# A nanobody against a ParB/Sulfiredoxin domain-containing protein

A surface of small and nonpolar side chains edged with charges poses a twofold problem. A binder must fit it closely enough to exclude water, while leaving the charged groups either paired or solvated. The site considered here, on a ParB/Sulfiredoxin domain-containing protein from Microbacteriaceae, was of this kind, and the binder was a 124-residue nanobody (VHH).

Target sequence: MLWHPDPAAHDYDAAASYLALTIRAKDARRIADRLRAAKSTSFKAKDILRASALPLLPRDNPDVAKQLGRIAVGEPLSPCLIVRGDLAGGRPAQIADGYHRVCASNYIDEDADIPVRIVGL

Starting nanobody: QVQLQESGGGLVQTGGSLRLSCKASGRTDSIYLMAWSRQAPGKQREFVASIFLDEGSTYYSGSVKGRFTVSRDNAKETVYLQMNDLKPEDSAVYYCAALGLRFSGGSAKMVRYWGRGTQVTVSS

Residues are numbered sequentially along each chain, without an antibody numbering scheme. The center of the site was a helical stretch of the target bearing A65, L68, G69, I71, A72 and V73. Nearby lay its helical residues Y107 and I108 and its charged loop residues R59, D60 and E75.

All structures were computed, and the effect of each edit was inferred from the predicted interface rather than measured. Each mutant was made from the template, the best design up to that point, and compared with it.

Mutant 1. K109R/R112T changed two basic residues in the nanobody's CDR3. K109 had formed a salt bridge with target D109, while R112 had hydrogen-bonded to the backbone of target I71 and lain against A72. The predicted verdict was an impaired binder. No reliable pose emerged. Arginine preserves the charge at 109, so suspicion fell on threonine, probably too short to reach the target backbone, although the pair did not separate the effects.

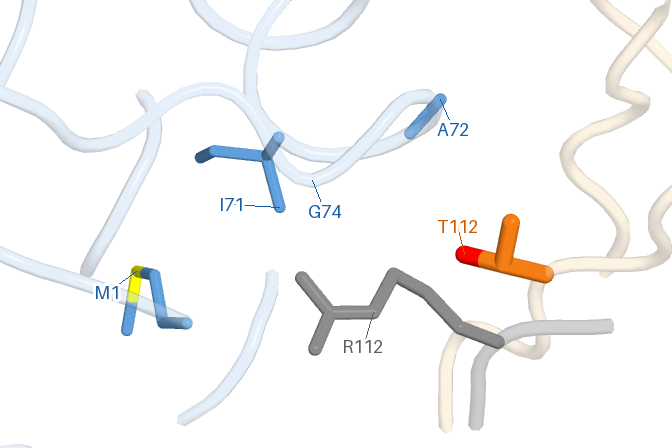
R112T beside target I71, A72 and G74, with the old side chain in gray, the new one in orange and target residues in blue. Dashes in these pictures mark polar contacts in a single prediction; a bond that most other predictions lack is treated as absent in the text.

Mutant 2. M110W enlarged a CDR3 residue that had rested on target I108. Next to the template, this mutant was predicted to bind about equally well. The indole could not be placed with confidence, so there was no evidence that its extra surface found a partner. The starting design remained the template.

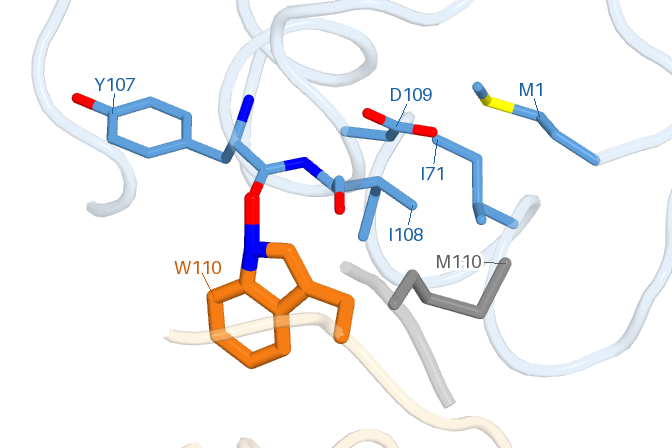
M110W near target I71, Y107, I108 and D109.

Mutant 3. F52L/L99T/L101A reduced three nonpolar side chains. F52 in CDR2 had covered target R59, A65 and L68. In CDR3, L99 had touched target A72, and L101 had only grazed R59, Y107 and I108. In the prediction, the combination disfavored complex formation. The binding geometry was uncertain, and a collective loss of hydrophobic surface was a plausible cause.

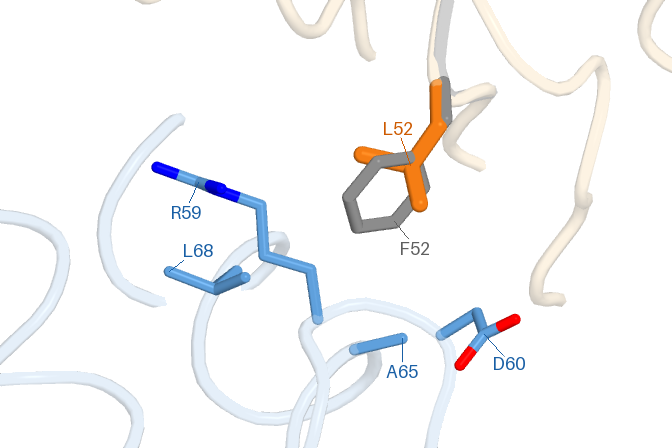
F52L with target R59, D60, A65 and L68, the mutant overlaid on the template's pose.

Mutant 4. L33K/L99T/R112Y altered the CDR1 leucine that had brushed target L68 and A72, together with L99, which had lain on A72, and R112, the partner of the I71 backbone. The computed verdict was a weaker binder, with no trustworthy pose. A lysine and a threonine facing a nonpolar patch would be costly to strip of water, and losing the arginine may have added to the penalty.

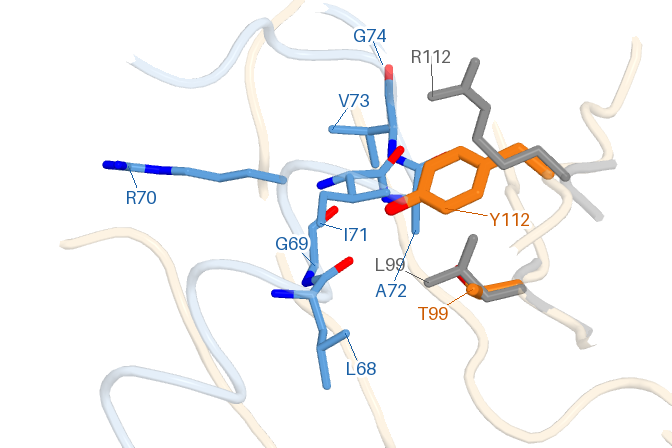
R112Y and L99T along target L68 to G74, the mutant superposed on the template's pose.

Mutant 5. L33P/S107T/R112F replaced nanobody L33, which had lightly touched target L68 and A72, and S107 of CDR3, at the margin of target D111. It also replaced R112, the donor to the target's I71 backbone. This mutant was expected to bind less well than the template. Its placement was unresolved. Phenylalanine has no side-chain hydrogen-bond donor, and proline may have distorted CDR1.

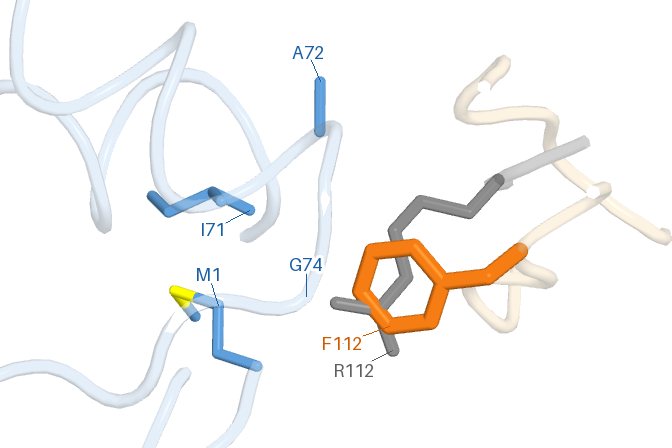
R112F beside target I71, A72 and G74.

Mutant 6. Y59W/R112W put tryptophan in place of two hydrogen-bonding residues. Nanobody Y59 in CDR2 had bonded to the backbone of target D60 and lain over P62 and A65, while R112 had bonded to that of I71. Complex formation was predicted to be less favorable, and no dependable structure resulted. An indole can donate a hydrogen bond, but its rigid geometry may have suited neither position.

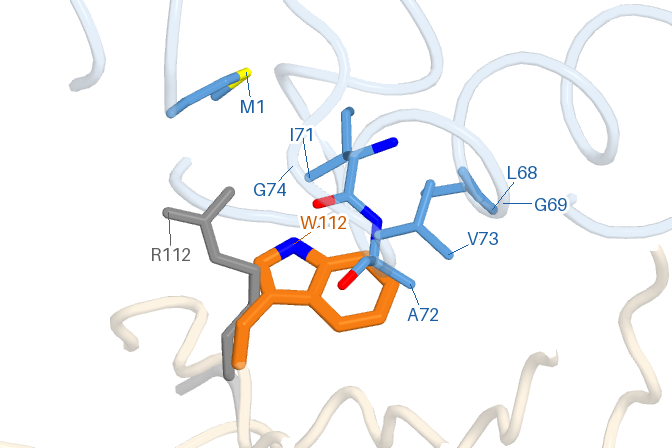
R112W near target I71, A72 and their neighbors, the mutant laid over the template's pose.

Mutant 7. S107R/K109Y moved a positive charge along CDR3. Nanobody S107 had scarcely met target D111, whereas K109 had been paired with target D109. The modelled verdict was a poorer binder. Without a credible pose, no new ion pair could be assigned. An arginine near this acidic patch apparently did not make up for the lysine.

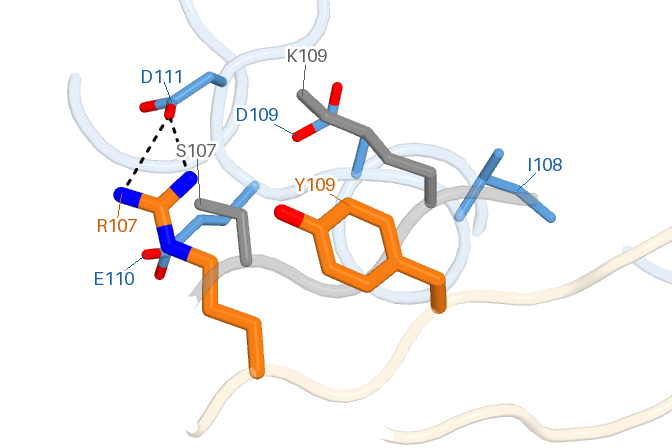
S107R and K109Y beside target I108, D109, E110 and D111.

Mutant 8. K109Q exchanged the nanobody's partner for target D109 for a neutral amide. Relative to the template, binding was predicted to be weaker, and the pose was uncertain. Glutamine is long and polar but cannot form a salt bridge, so this single edit suggested that the charge helped the starting design.

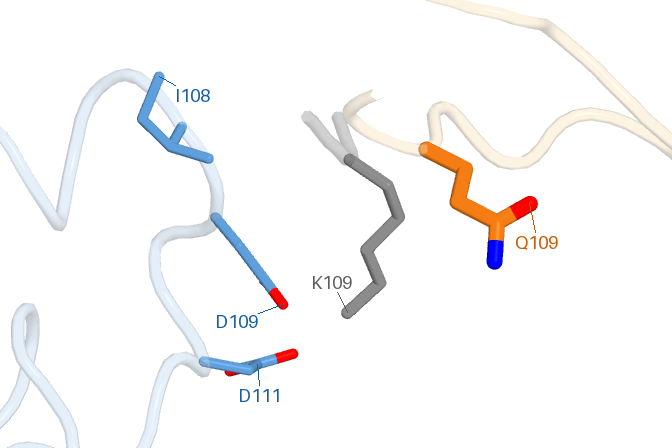
K109Q near target I108, D109 and D111.

Mutant 9. R112V changed only the nanobody arginine that had reached the backbone of target I71 and flanked A72. The edit was computed to disfavor the complex, for which no firm geometry was found. Every mutant lacking this arginine had now fallen short, and this one isolated the position. A long, flexible hydrogen-bond donor seemed to be what it needed.

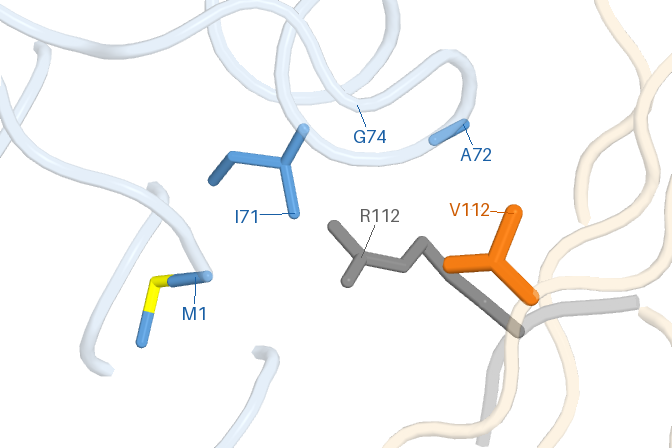
R112V beside target I71, A72 and G74.

Mutant 10. Y32W/M110V enlarged a CDR1 ring that had lain against target R59 and shortened the CDR3 residue on target I108. The predicted verdict was a greatly improved binder, and it became the template. W32 retained target R59 and extended to L68, while V110 kept the contact with I108. The broader ring may have buried more surface, and the compact valine may have been cheaper to immobilize than methionine. Neither edit was tested alone.

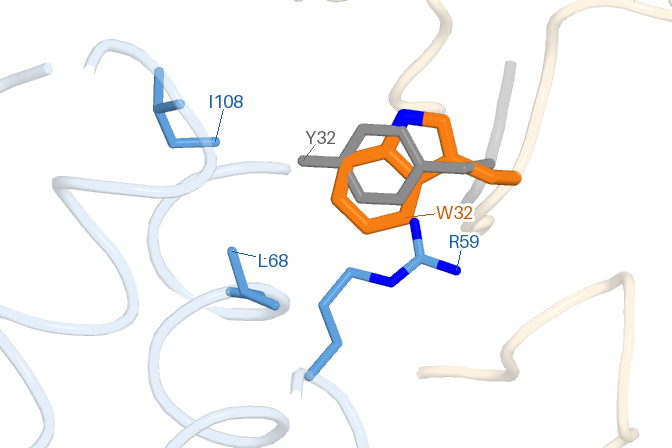
Y32W with target R59, L68 and I108.

Mutant 11. L99F placed an aromatic ring at the CDR3 position that had touched target A72. Next to the new template, this mutant was predicted to bind far worse. No convincing pose remained, so contacts offered no explanation. The ring may have been hard to accommodate among the neighbors it had in this template.

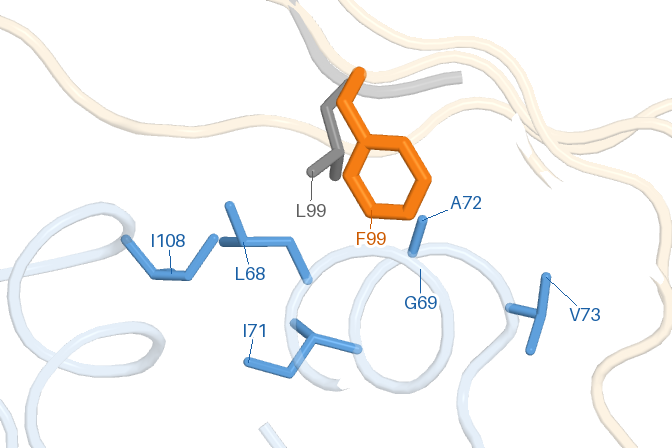
L99F amid target L68, G69, I71, A72, V73 and I108, the mutant overlaid on the template's pose.

Mutant 12. W32R/L33T/L99I replaced the nanobody tryptophan on target R59 and L68, the leucine skimming L68 and A72, and the leucine against A72. Together the edits were predicted to disfavor complex formation strongly. The pose could not be established. Arginine at 32 would have faced the like charge of target R59, and the two β-branched residues may have fitted the helix poorly.

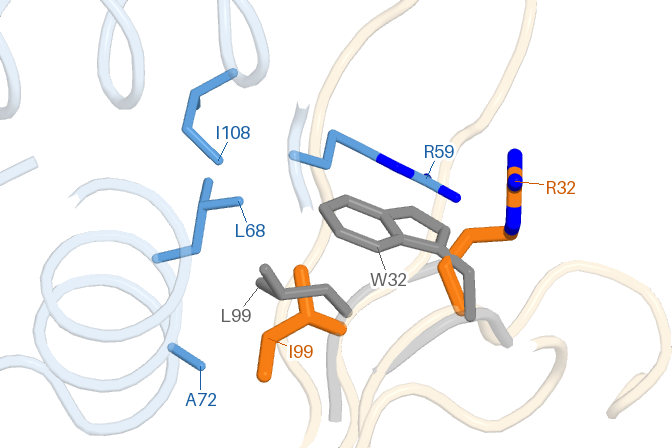
L99I and W32R with target R59, L68, A72 and I108, the mutant superposed on the template's pose.

Mutant 13. W32F/V110F introduced phenylalanine where the nanobody's tryptophan had spanned target R59 and L68 and where its valine had met I108. The computed verdict was a severely impaired binder. F32 made only glancing contact with target R59, whereas F110 touched both I71 and I108. The smaller ring at 32 was a plausible cause, though crowding at 110 could not be excluded.

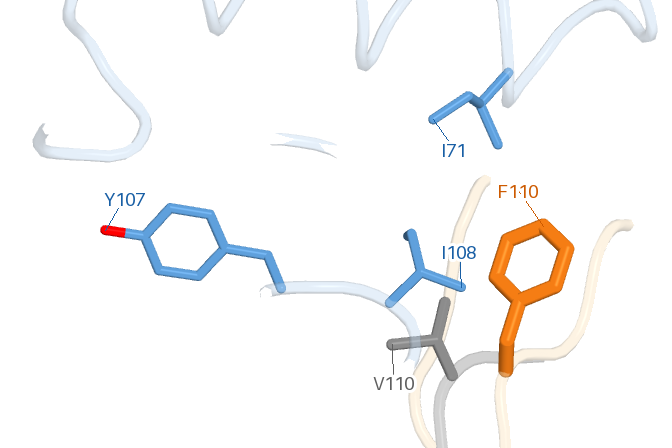
V110F against target I71, Y107 and I108.

Mutant 14. L33F enlarged the CDR1 residue that had only skimmed target L68 and A72. This mutant was predicted to bind better than the template, and it was carried forward. F33 lay against target L68, G69 and A72, and nanobody F52 gained a contact with target D60. Glycine and alanine leave a shallow hollow on a helix, which the flat ring probably filled more completely than leucine had.

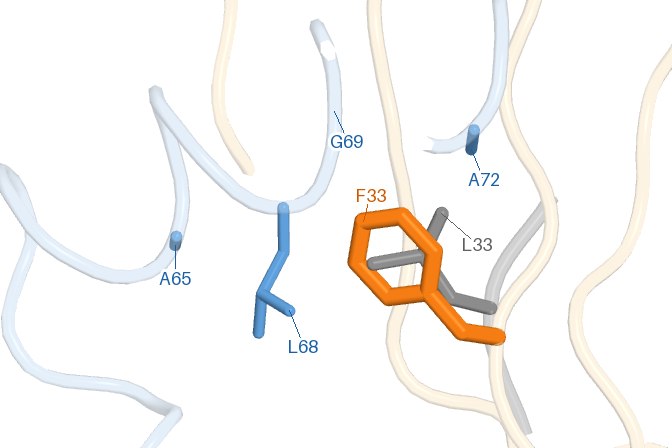
L33F over target A65, L68, G69 and A72.

Mutant 15. E55S/Y59T/L99F combined edits in CDR2 and CDR3. Nanobody E55 had sat near the like charge of target D60, Y59 had by now rested only on target A65, and L99 had touched A72. The set was predicted to favor complex formation, and the mutant became the template. S55 had no persistent contact, T59 met target K66, and F99 reached across L68, I71, A72 and I108, while nanobody W32 lost L68. Relief of repulsion and wider nonpolar burial may both have contributed. Since L99F had been very unfavorable in mutant 11, its effect apparently depended on F33, the CDR2 edits or both.

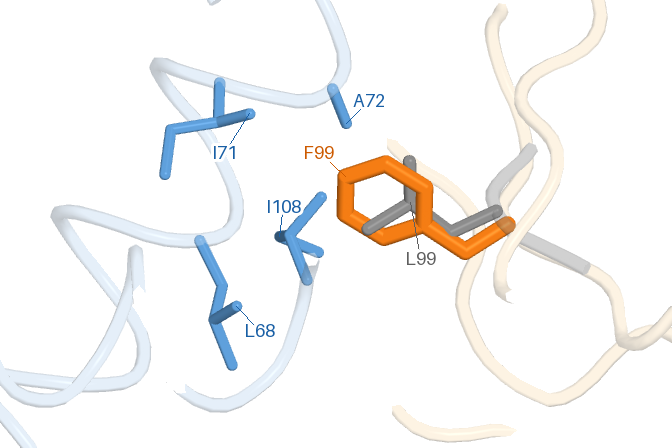
L99F with target L68, I71, A72 and I108.

Mutant 16. F33I/A35L redistributed bulk in CDR1, where F33 had covered target L68, G69 and A72 and A35 had just reached G69, A72 and V73. The modelled verdict was a much weaker binder. I33 made no lasting contact, and L35 touched target A72. Nanobody F52 and F99 both lost target L68, and D54 lost a salt bridge with target R59. New contacts from nanobody W32, T59 and R112, to target L68, A65 and the A72 backbone respectively, did not compensate. Removing the ring or crowding its neighbor seemed to have shifted the whole fit.

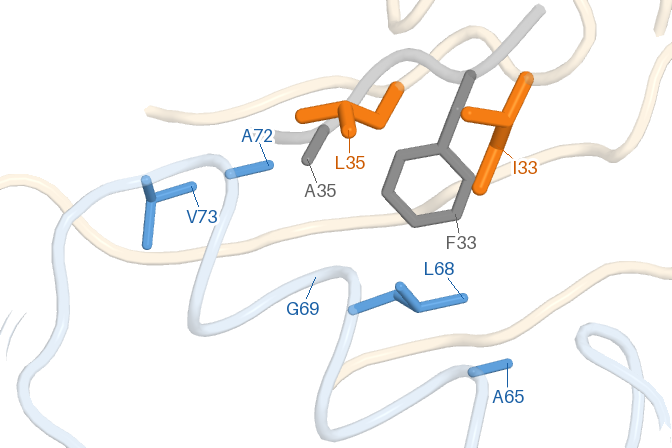
F33I and A35L facing target A65, L68, G69, A72 and V73.

Mutant 17. D54G/T59S/F99Y changed the CDR2 aspartate paired with target R59, the threonine on target K66, and the phenylalanine over L68, I71, A72 and I108. Compared with the template, the mutant was expected to bind far worse, and it had no reliable pose. Glycine could not keep the salt bridge, and the tyrosine hydroxyl may have lacked a partner in nonpolar surroundings. Either could have been responsible.

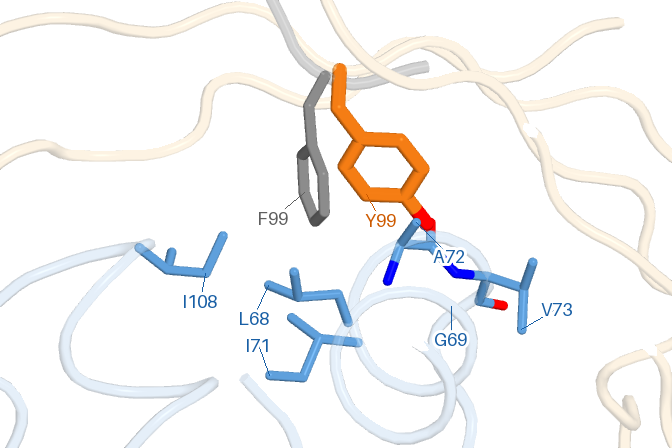
F99Y among target L68, G69, I71, A72, V73 and I108, the mutant laid over the template's pose.

Mutant 18. F33Q/F99V/V110I removed the nanobody rings that had shared target L68 and A72, and lengthened the valine on I108. The edits were predicted to disfavor the complex strongly. The nanobody adopted a different pose, with Q33 and V99 on target G69 and I110 on A65 and L68. The two rings had probably helped to fix its position along the helix.

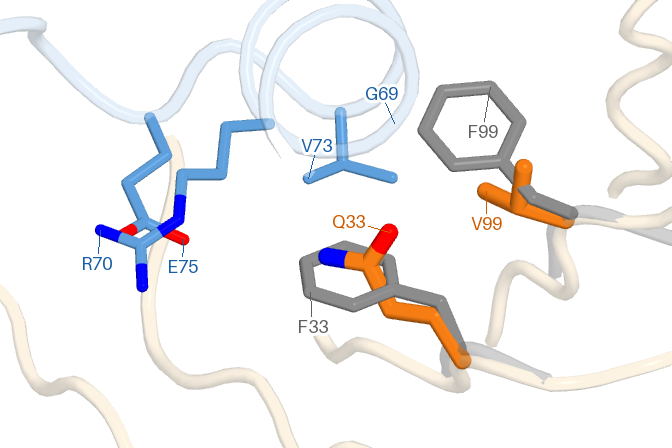
F33Q and F99V near target G69, R70, V73 and E75, with the template overlaid on the new pose.

The best design was mutant 15, which carried Y32W/L33F/E55S/Y59T/L99F/M110V. It was predicted to bind far better than the starting nanobody, and its interface was modelled with confidence.

Final nanobody: QVQLQESGGGLVQTGGSLRLSCKASGRTDSIWFMAWSRQAPGKQREFVASIFLDSGSTTYSGSVKGRFTVSRDNAKETVYLQMNDLKPEDSAVYYCAAFGLRFSGGSAKVVRYWGRGTQVTVSS

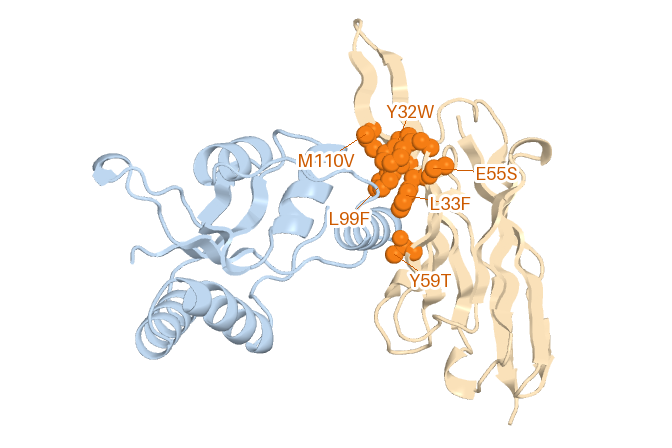
The final complex, with the target in pale blue, the nanobody in pale orange and side chains that differ from the start as orange spheres.

For this target, the predictions favored aromatic cover of the helix around L68, G69 and A72. Nanobody F33 gave the clearest isolated gain, F52 lay alongside on the helix, and F99 linked it to target I108, though only in a suitable background. Tryptophan at nanobody position 32, against target R59, was favored together with a compact valine at 110. Framework residues S37, F47 and W114 enclosed target V73, and F47 made a backbone hydrogen bond to E75, but none of these was varied.

At the rim, the preferred design kept R112 for the backbone of target I71 and D54 for target R59, with a neutral serine at 55 and a threonine at 59. Nanobody K109 helped at the start, although its salt bridge was not among the final contacts. The predictions argued against replacing R112. Less directly, since the edits came in groups, they also argued against like charges near target R59 or D60, and against polar or β-branched side chains at nanobody positions 33 and 99.